The target is a flavoprotein from an Acidimicrobiaceae bacterium, possibly a single domain of it. Its binding site combines the exposed edge of a sheet with neighbouring helices and loops, offering hydrophobic side chains, charged groups and open backbone. The binder is a helical minibinder of 74 residues.

Target sequence: MVSFGSTDGNVLYLGVCAVPGAERIVDRVKAEQAAGWDVCLLATKRALHWFDPDEASAVTGHELQTRMRIYGEPLFEPLGDKMVIAPAGFNTINKIALGLADDMVSGLACEAIARGVSLTIEPQMSDGFANHPIFAESISRLSNAGVLFIWHDEAIRPDL

Starting binder: GITERVLDAMIMYLRSYIPPDGKVKRSDREALVAAGRKVFYDNSAAFGDKFSPEELDELISRAVEYIFERYERR

This is the structural model for those sequences.
């Protein structure tokens, strides 16, 4: 899997999970574009029910990516220089922390970590999930691997 | 490098303080500085001992000035 190139470009891989905030992903794409990023949107399959995929593709100017490449398919273009997952759910964060690369978002996040590409995660989940002891361990593992977290005011941060 | 990653994360979070009209005032500076510190402390395991207090203040200042340069109300 080769999805990341140089770290000195302006291509942002933006991942979106099926949690609150996903319905505003097109607004987030526009904000990142206004900041100078060429945005490629990556979605979990469940996230596709939260926003209009055709609108998202039209706004980014790139094909929305929802599944991993099959052997023999062309590399994704353009290659990503940085990755952000916003919003990121409990399942996806734990999968990345365990090295489970079995969907579009977790797969590219695992590759970003392995290649030393910048990864920032913006968590969103219920109290029950945020207080689960495995989640605190996942945050610690990812932080120690150099992953950055942005906890927005409404996000529940685990008690460490 | 790590410096650029910290700066990028600060800027991403600071943009969440931009009001709907896309403008900020110089009076917002204290809140923006506090928000920049929050990003740093929330990620202290990743890079907490790599920056002196002076270096951190400089990074926060750079992030806040980036916000004013692009979003300041005239």

Every structure and outcome here is a computed prediction, with no affinity measurement behind it. Each round edits the parent, meaning the best binder so far, and is judged against it.

In round 1, would M12F+N43D make the binder worse at holding the target, or better?

Prediction: much worse, and the variant finds no reliable pose. In the parent, M12 on helix 1 lies against the target's K82, V84 and I150, while N43 on helix 2 meets target L148 and hydrogen-bonds to the backbone of F149. A rigid ring may fit poorly, or aspartate may miss the amide's hydrogen-bond donor. Either edit could be responsible.

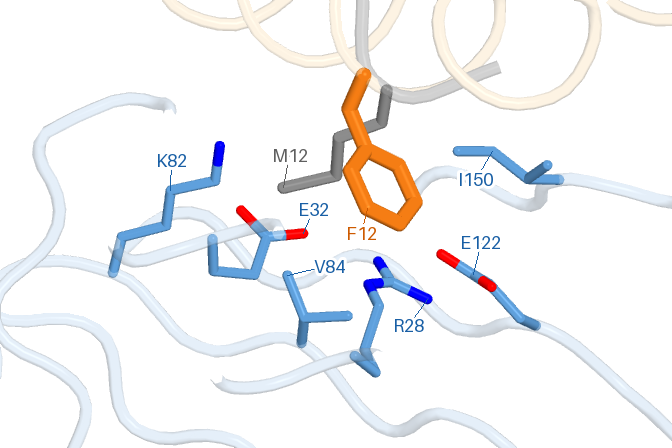
M12F laid onto the parent's pose near target K82, V84 and I150, with the old side chain gray, the new one orange and target residues blue. In every panel, a dashed line is a polar contact in that particular model; the description keeps to bonds found in a majority of the models.

What happens to binding in round 2, with R5V+F47A?

Prediction: it likely falls steeply. Binder R5, on helix 1, rests against target S118, and F47, on helix 2, against target L148. Both replacements are smaller and could leave gaps, but the variant cannot be placed with confidence, and the blame cannot be divided.

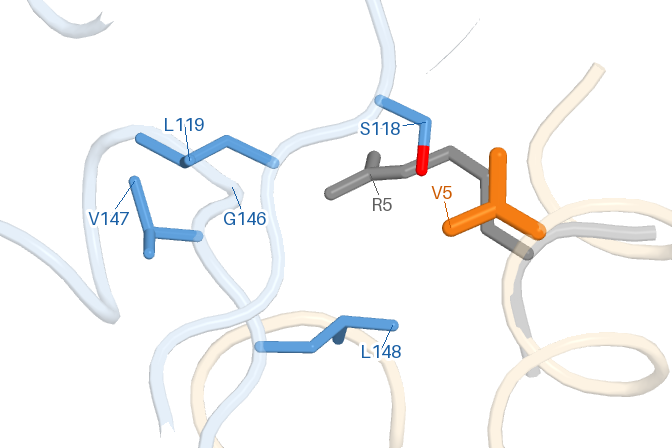
R5V beside target S118, G146 and L148.

Is round 3's R5N affinity-enhancing, affinity-reducing or affinity-neutral?

Prediction: affinity-enhancing. Where arginine only leaned on the target's S118, asparagine hydrogen-bonds to it. Helix 2 also gains contacts, with A45 against target S143 and A46 against target G146, although binder K38 comes near the like charge of target R157. A short amide seems well matched to this polar loop residue. R5N joins the parent.

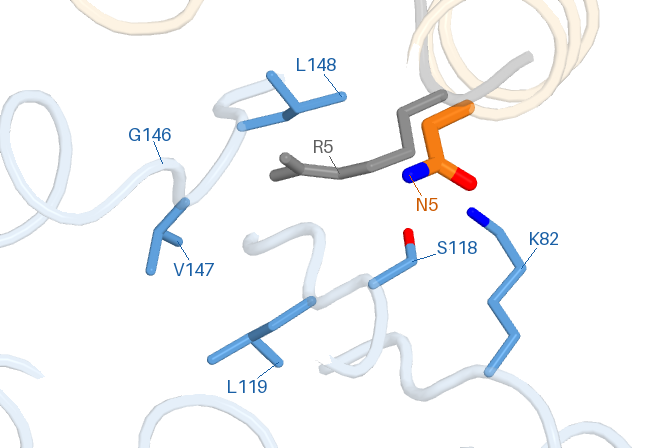
R5N with target S118 and nearby K82 and L148.

Would you expect N5L+N43E, in round 4, to loosen the binder's hold?

Prediction: yes, severely, leaving no dependable pose. Leucine's side chain cannot make N5's hydrogen bond to target S118, and glutamate brings extra length and a charge to where N43 meets the backbone of target F149. Either loss might suffice.

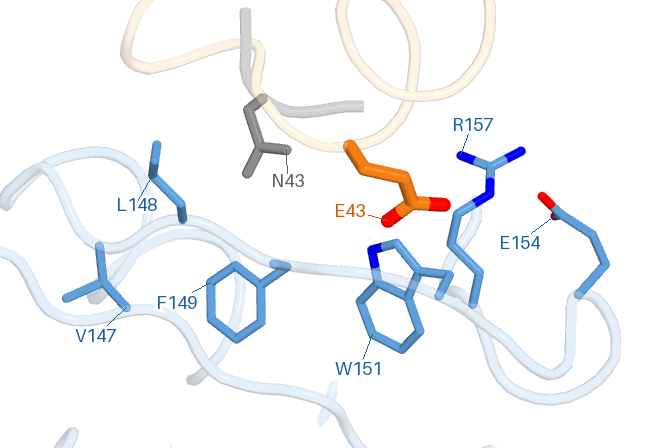
N43E laid onto the parent's pose near target L148, F149 and R157.

Does round 5's S16N+K38R give better affinity than the parent has?

Prediction: no, far poorer affinity. On helix 1, S16 only grazes the target's H152, whereas N16 hydrogen-bonds to it. On helix 2, R38 keeps lysine's salt bridge to target E154 and its closeness to R157, though it no longer packs against E154. These modest changes do not explain so large a drop.

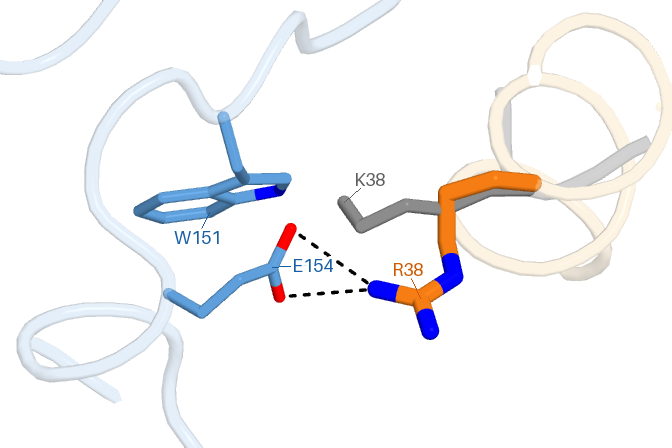
K38R beside target W151 and E154.

Would round 6's N5D+S16N make binding worse or better?

Prediction: much worse, with no trustworthy placement. Aspartate keeps the shape of N5 but puts a negative charge by target S118, while asparagine enlarges the side chain facing target H152. S16N has now appeared in two poor variants, which makes it suspect without isolating it.

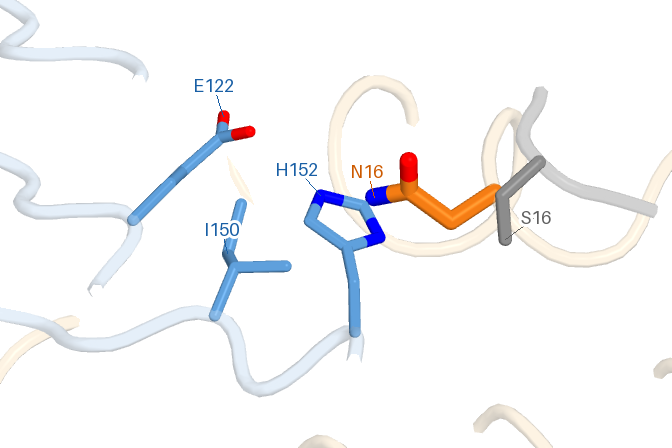
S16N laid onto the parent's pose near target E122, I150 and H152.

What happens to binding with Y17K+A45I in round 7?

Prediction: it likely goes up. Y17, on helix 1, has no lasting contact, but K17 forms a salt bridge with target D153. A45 touches only target S143, whereas I45 also reaches N144 and L160, plausibly filling spare room. Elsewhere, binder A9 meets target I150 and S16 hydrogen-bonds to target H152, while K38 gives up its salt bridge to target E154. Both edits are carried forward and share the credit.

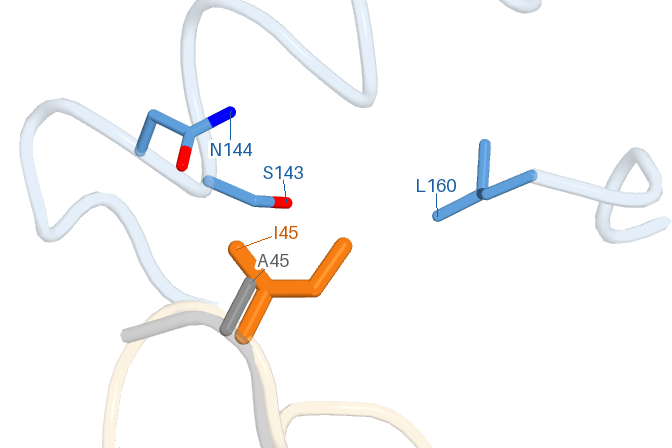
A45I against target S143, N144 and L160.

How would you categorise round 8's N43W+A46L: enhancing, reducing or neutral for affinity?

Prediction: strongly affinity-reducing, and no convincing pose emerges. Binder N43 sits against the target strand at L148 and F149, and A46 against target G146. Both are close approaches to the backbone, where larger side chains could push helix 2 away.

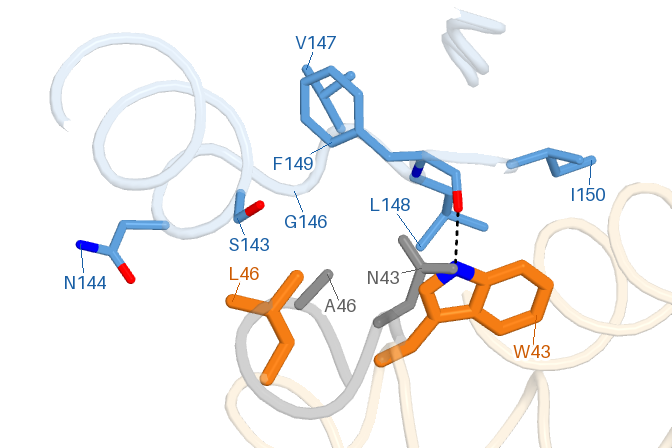
N43W+A46L beside target S143, G146, L148 and F149.

Should V6Q, in round 9, loosen the binder's hold?

Prediction: yes, greatly. Valine and glutamine alike merely brush target L148, so the explanation may lie with their neighbours on helix 1. N5 loses its hydrogen bond to target S118, A9 moves from target I150 to L148, and R15 leaves target A31. This lone edit suggests that valine helps seat the helix.

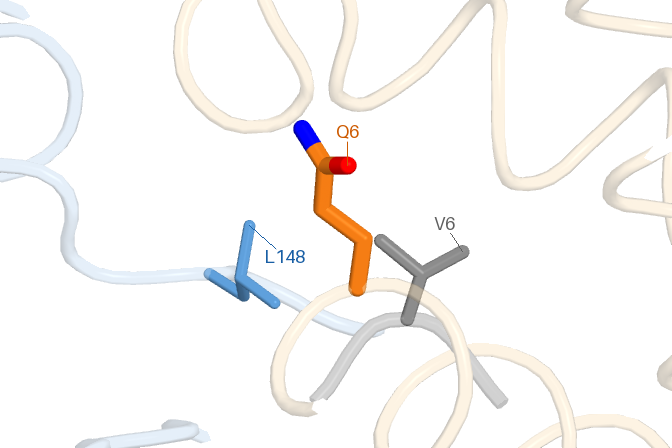
V6Q near target L148.

Does Y41R+F47I, in round 10, improve on the parent's affinity?

Prediction: yes, better affinity. Position 41 on helix 2 hardly reaches target R157 as either tyrosine or arginine, and I47 gives up the contact F47 made with target L148. The contacts do not account for the gain, though they show that the ring at 47 is dispensable here. Both edits enter the parent.

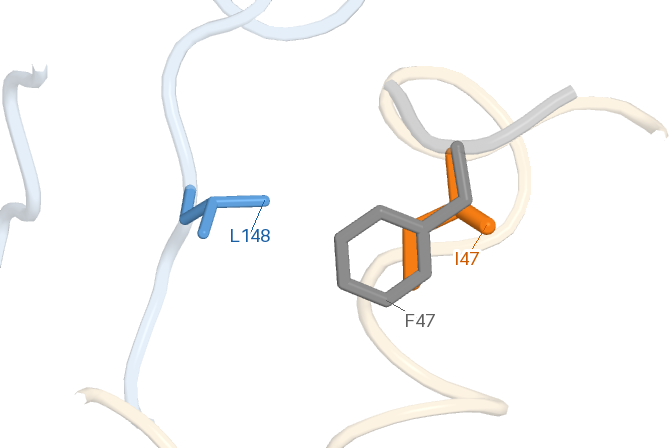
F47I near target L148.

Would K50R+E72G make the binder worse or better in round 11?

Prediction: neither, to any clear degree. Both positions lie in binder loops and have no persistent contact with the target before or after, which fits their indifference to these edits. The parent stays.

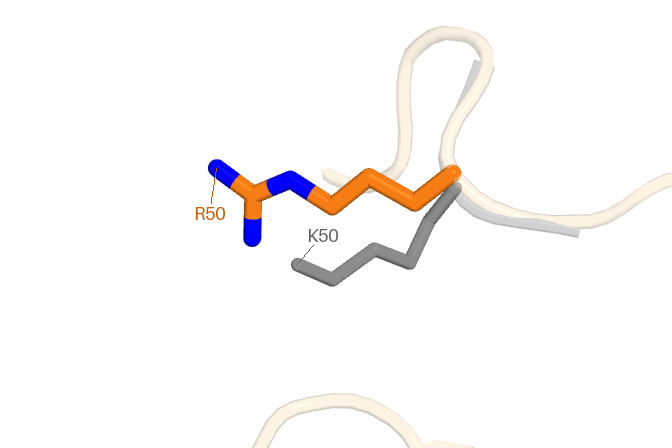
K50R, with no target residue close enough to be drawn.

What becomes of binding in round 12, with D8L+A46S?

Prediction: it likely drops sharply, and the binder adopts a different pose. D8, on helix 1, forms a salt bridge with target K82 that leucine cannot make; L8 ends up against target R157. Position 46 leaves target S143 and G146, its serine hydrogen-bonding to R28 and E122 instead. These new bonds belong to another arrangement and apparently do not repay what is lost.

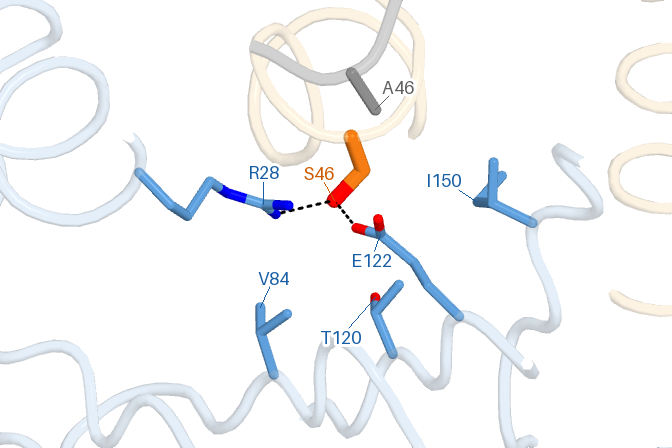
A46S near target R28, E122 and I150, with the old binder laid onto the new pose.

Is round 13's N5Y+Y13F affinity-enhancing, affinity-reducing or affinity-neutral?

Prediction: heavily affinity-reducing. The pose shifts, and Y5 abandons target S118 for W151, E154 and R157. On the same helix, Y13 lies against target I150 and H152, but F13 only skims G146. Binder D8, A9 and K38 lose contacts too. Added bulk at 5 or the missing hydroxyl at 13 could be the cause.

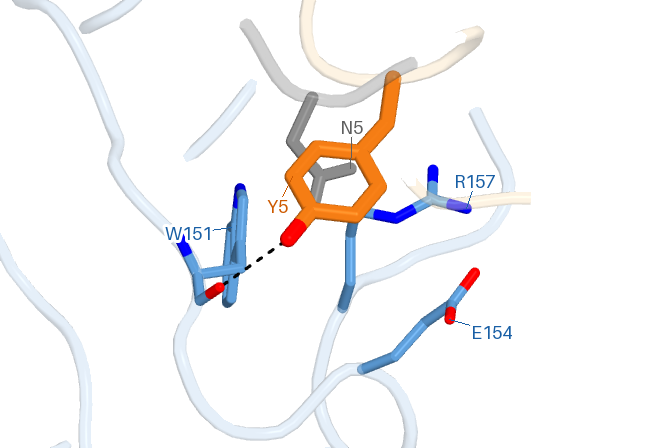
N5Y by target W151, E154 and R157, with the old binder laid onto the new pose.

Would you expect round 14's Y13D+I45L to weaken the binder's grip?

Prediction: yes, drastically, and no firm pose remains. Aspartate replaces the ring covering target I150 and H152 with a small charged group. Leucine reshapes the side chain against target S143, N144 and L160. The first is the harsher chemical change, but the pair cannot be separated.

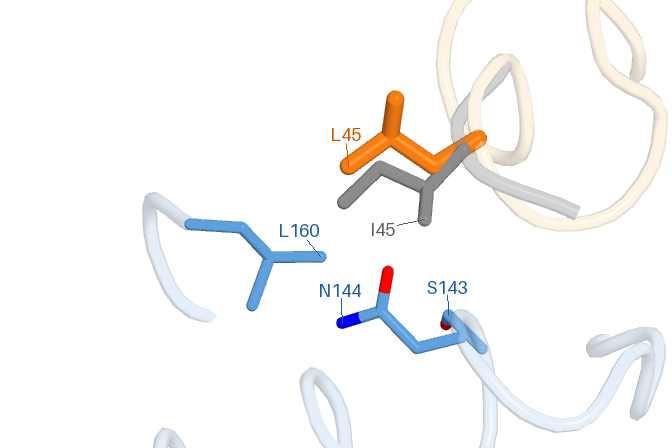
I45L laid onto the parent's pose near target S143, N144 and L160.

Does E4M+D8E give round 15's binder better affinity than the parent?

Prediction: no, about equal affinity. Position 4 on helix 1 stays clear of the target. E8 preserves the salt bridge with target K82 and adds a contact with W37, suggesting that either acid can serve. Neither edit is kept.

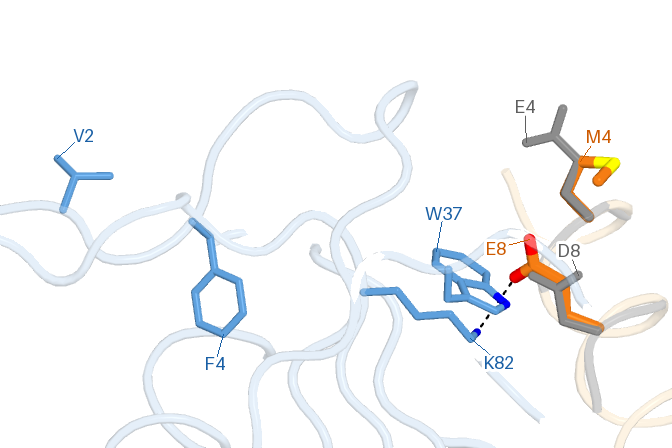
D8E+E4M near target F4, W37 and K82.

Would M12N, in round 16, make binding worse or better?

Prediction: worse. Methionine covers the target's hydrophobic V84 and I150, while asparagine turns to R28 and hydrogen-bonds to E32. Binder D8 also loses its packing against target K82. With only one edit involved, a fair inference is that a polar bond does not make up for uncovering this patch.

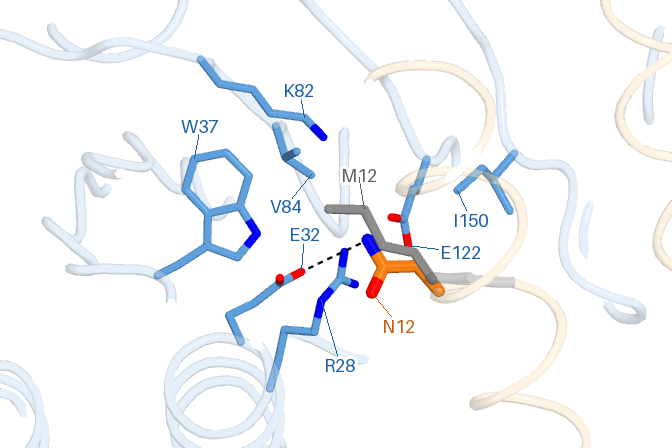
M12N among target R28, E32, V84 and I150.

What happens to binding in round 17's E4K+I11M variant?

Prediction: it likely stays put. K4 brings a like charge near target K82, and position 11, also on helix 1, makes no regular contact as either residue. Binder D8 and M12 gain contact with target W37, while S16 loses its hydrogen bond to target H152. Gains and losses may cancel, and the parent is retained.

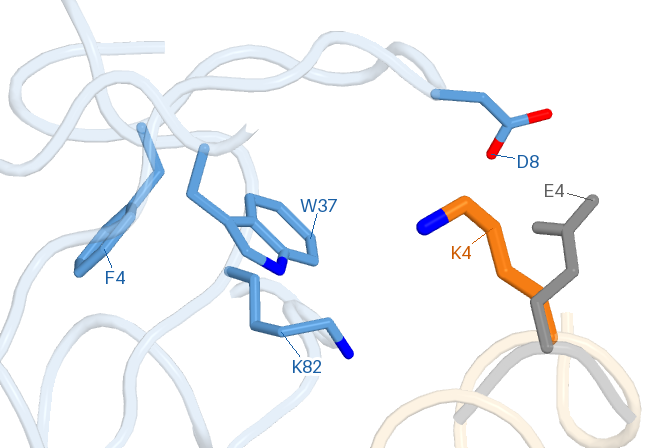
E4K near target F4, W37 and K82.

Where does round 18's K38I belong: affinity-enhancing, affinity-reducing or affinity-neutral?

Prediction: sharply affinity-reducing, with the pose left uncertain. In this parent, K38 hydrogen-bonds to the backbone of target W151. Isoleucine has neither lysine's reach nor its amine, so losing that bond is a plausible cause.

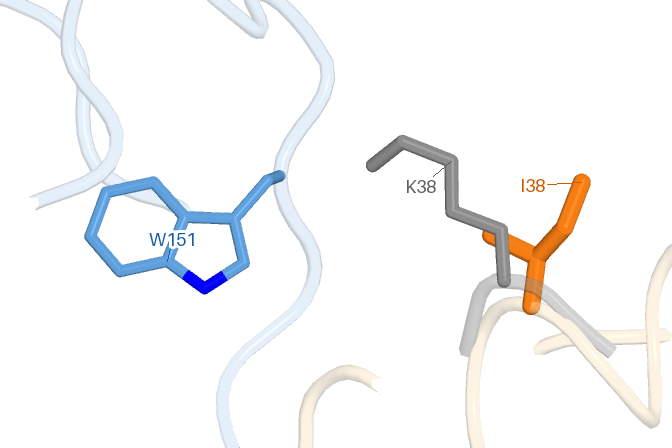
K38I near target W151.

Would you expect R15Y+N43Y to loosen the hold in round 19?

Prediction: yes, by a wide margin, and no credible pose is found. R15, on helix 1, touches target A31 and forms a salt bridge with E32, despite the like charge of R28 nearby. Tyrosine cannot make that bridge, and at 43 its ring may crowd target L148 and F149.

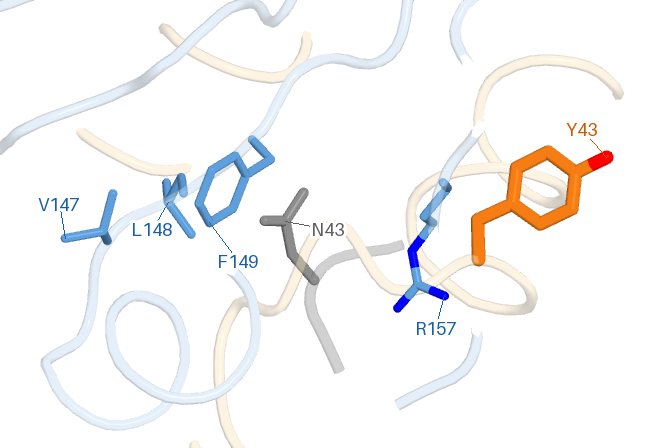
N43Y laid onto the parent's pose near target L148, F149 and R157.

The best design is therefore the one from round 10, carrying R5N+Y17K+Y41R+A45I+F47I. It is predicted to bind far better than the start, with a confidently modelled interface.

Final binder: GITENVLDAMIMYLRSKIPPDGKVKRSDREALVAAGRKVFRDNSIAIGDKFSPEELDELISRAVEYIFERYERR

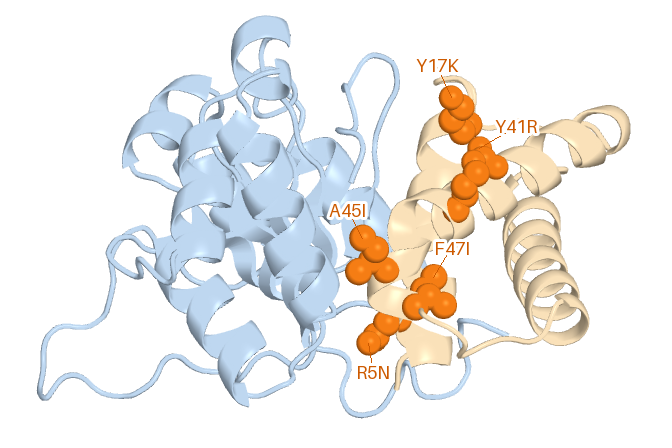
The final complex, with the target pale blue, the binder pale orange and side chains that differ from the start as orange spheres.

What does this target want from a binder? On helix 1, the predictions favor asparagine at 5 for target S118, valine at 6, an acid at 8 for target K82, and methionine at 12 over target V84 and I150. The best design also sets A9 and Y13 against target I150, R15 against target E32, and S16 against target H152. K17 comes along in an improving pair, but its salt bridge is absent from the final interface.

On helix 2, the predictions favor lysine at 38 and asparagine at 43, bonding to the backbone of target W151 and F149. Beside them, D42 pairs with target R157, though it is never edited; isoleucine at 45 reaches target N144 and L160; and a small alanine at 46 fits against target G146. Every replacement of N43 fares badly, although always alongside another edit.

The clearest things to avoid, on these predictions, are glutamine at 6, asparagine at 12 and isoleucine at 38, each costly by itself. Paired edits also warn against bulk at 5, 43 and 46, and against removing the charge at 8 or 15. Positions 4, 11, 50 and 72 appear tolerant of the changes tried.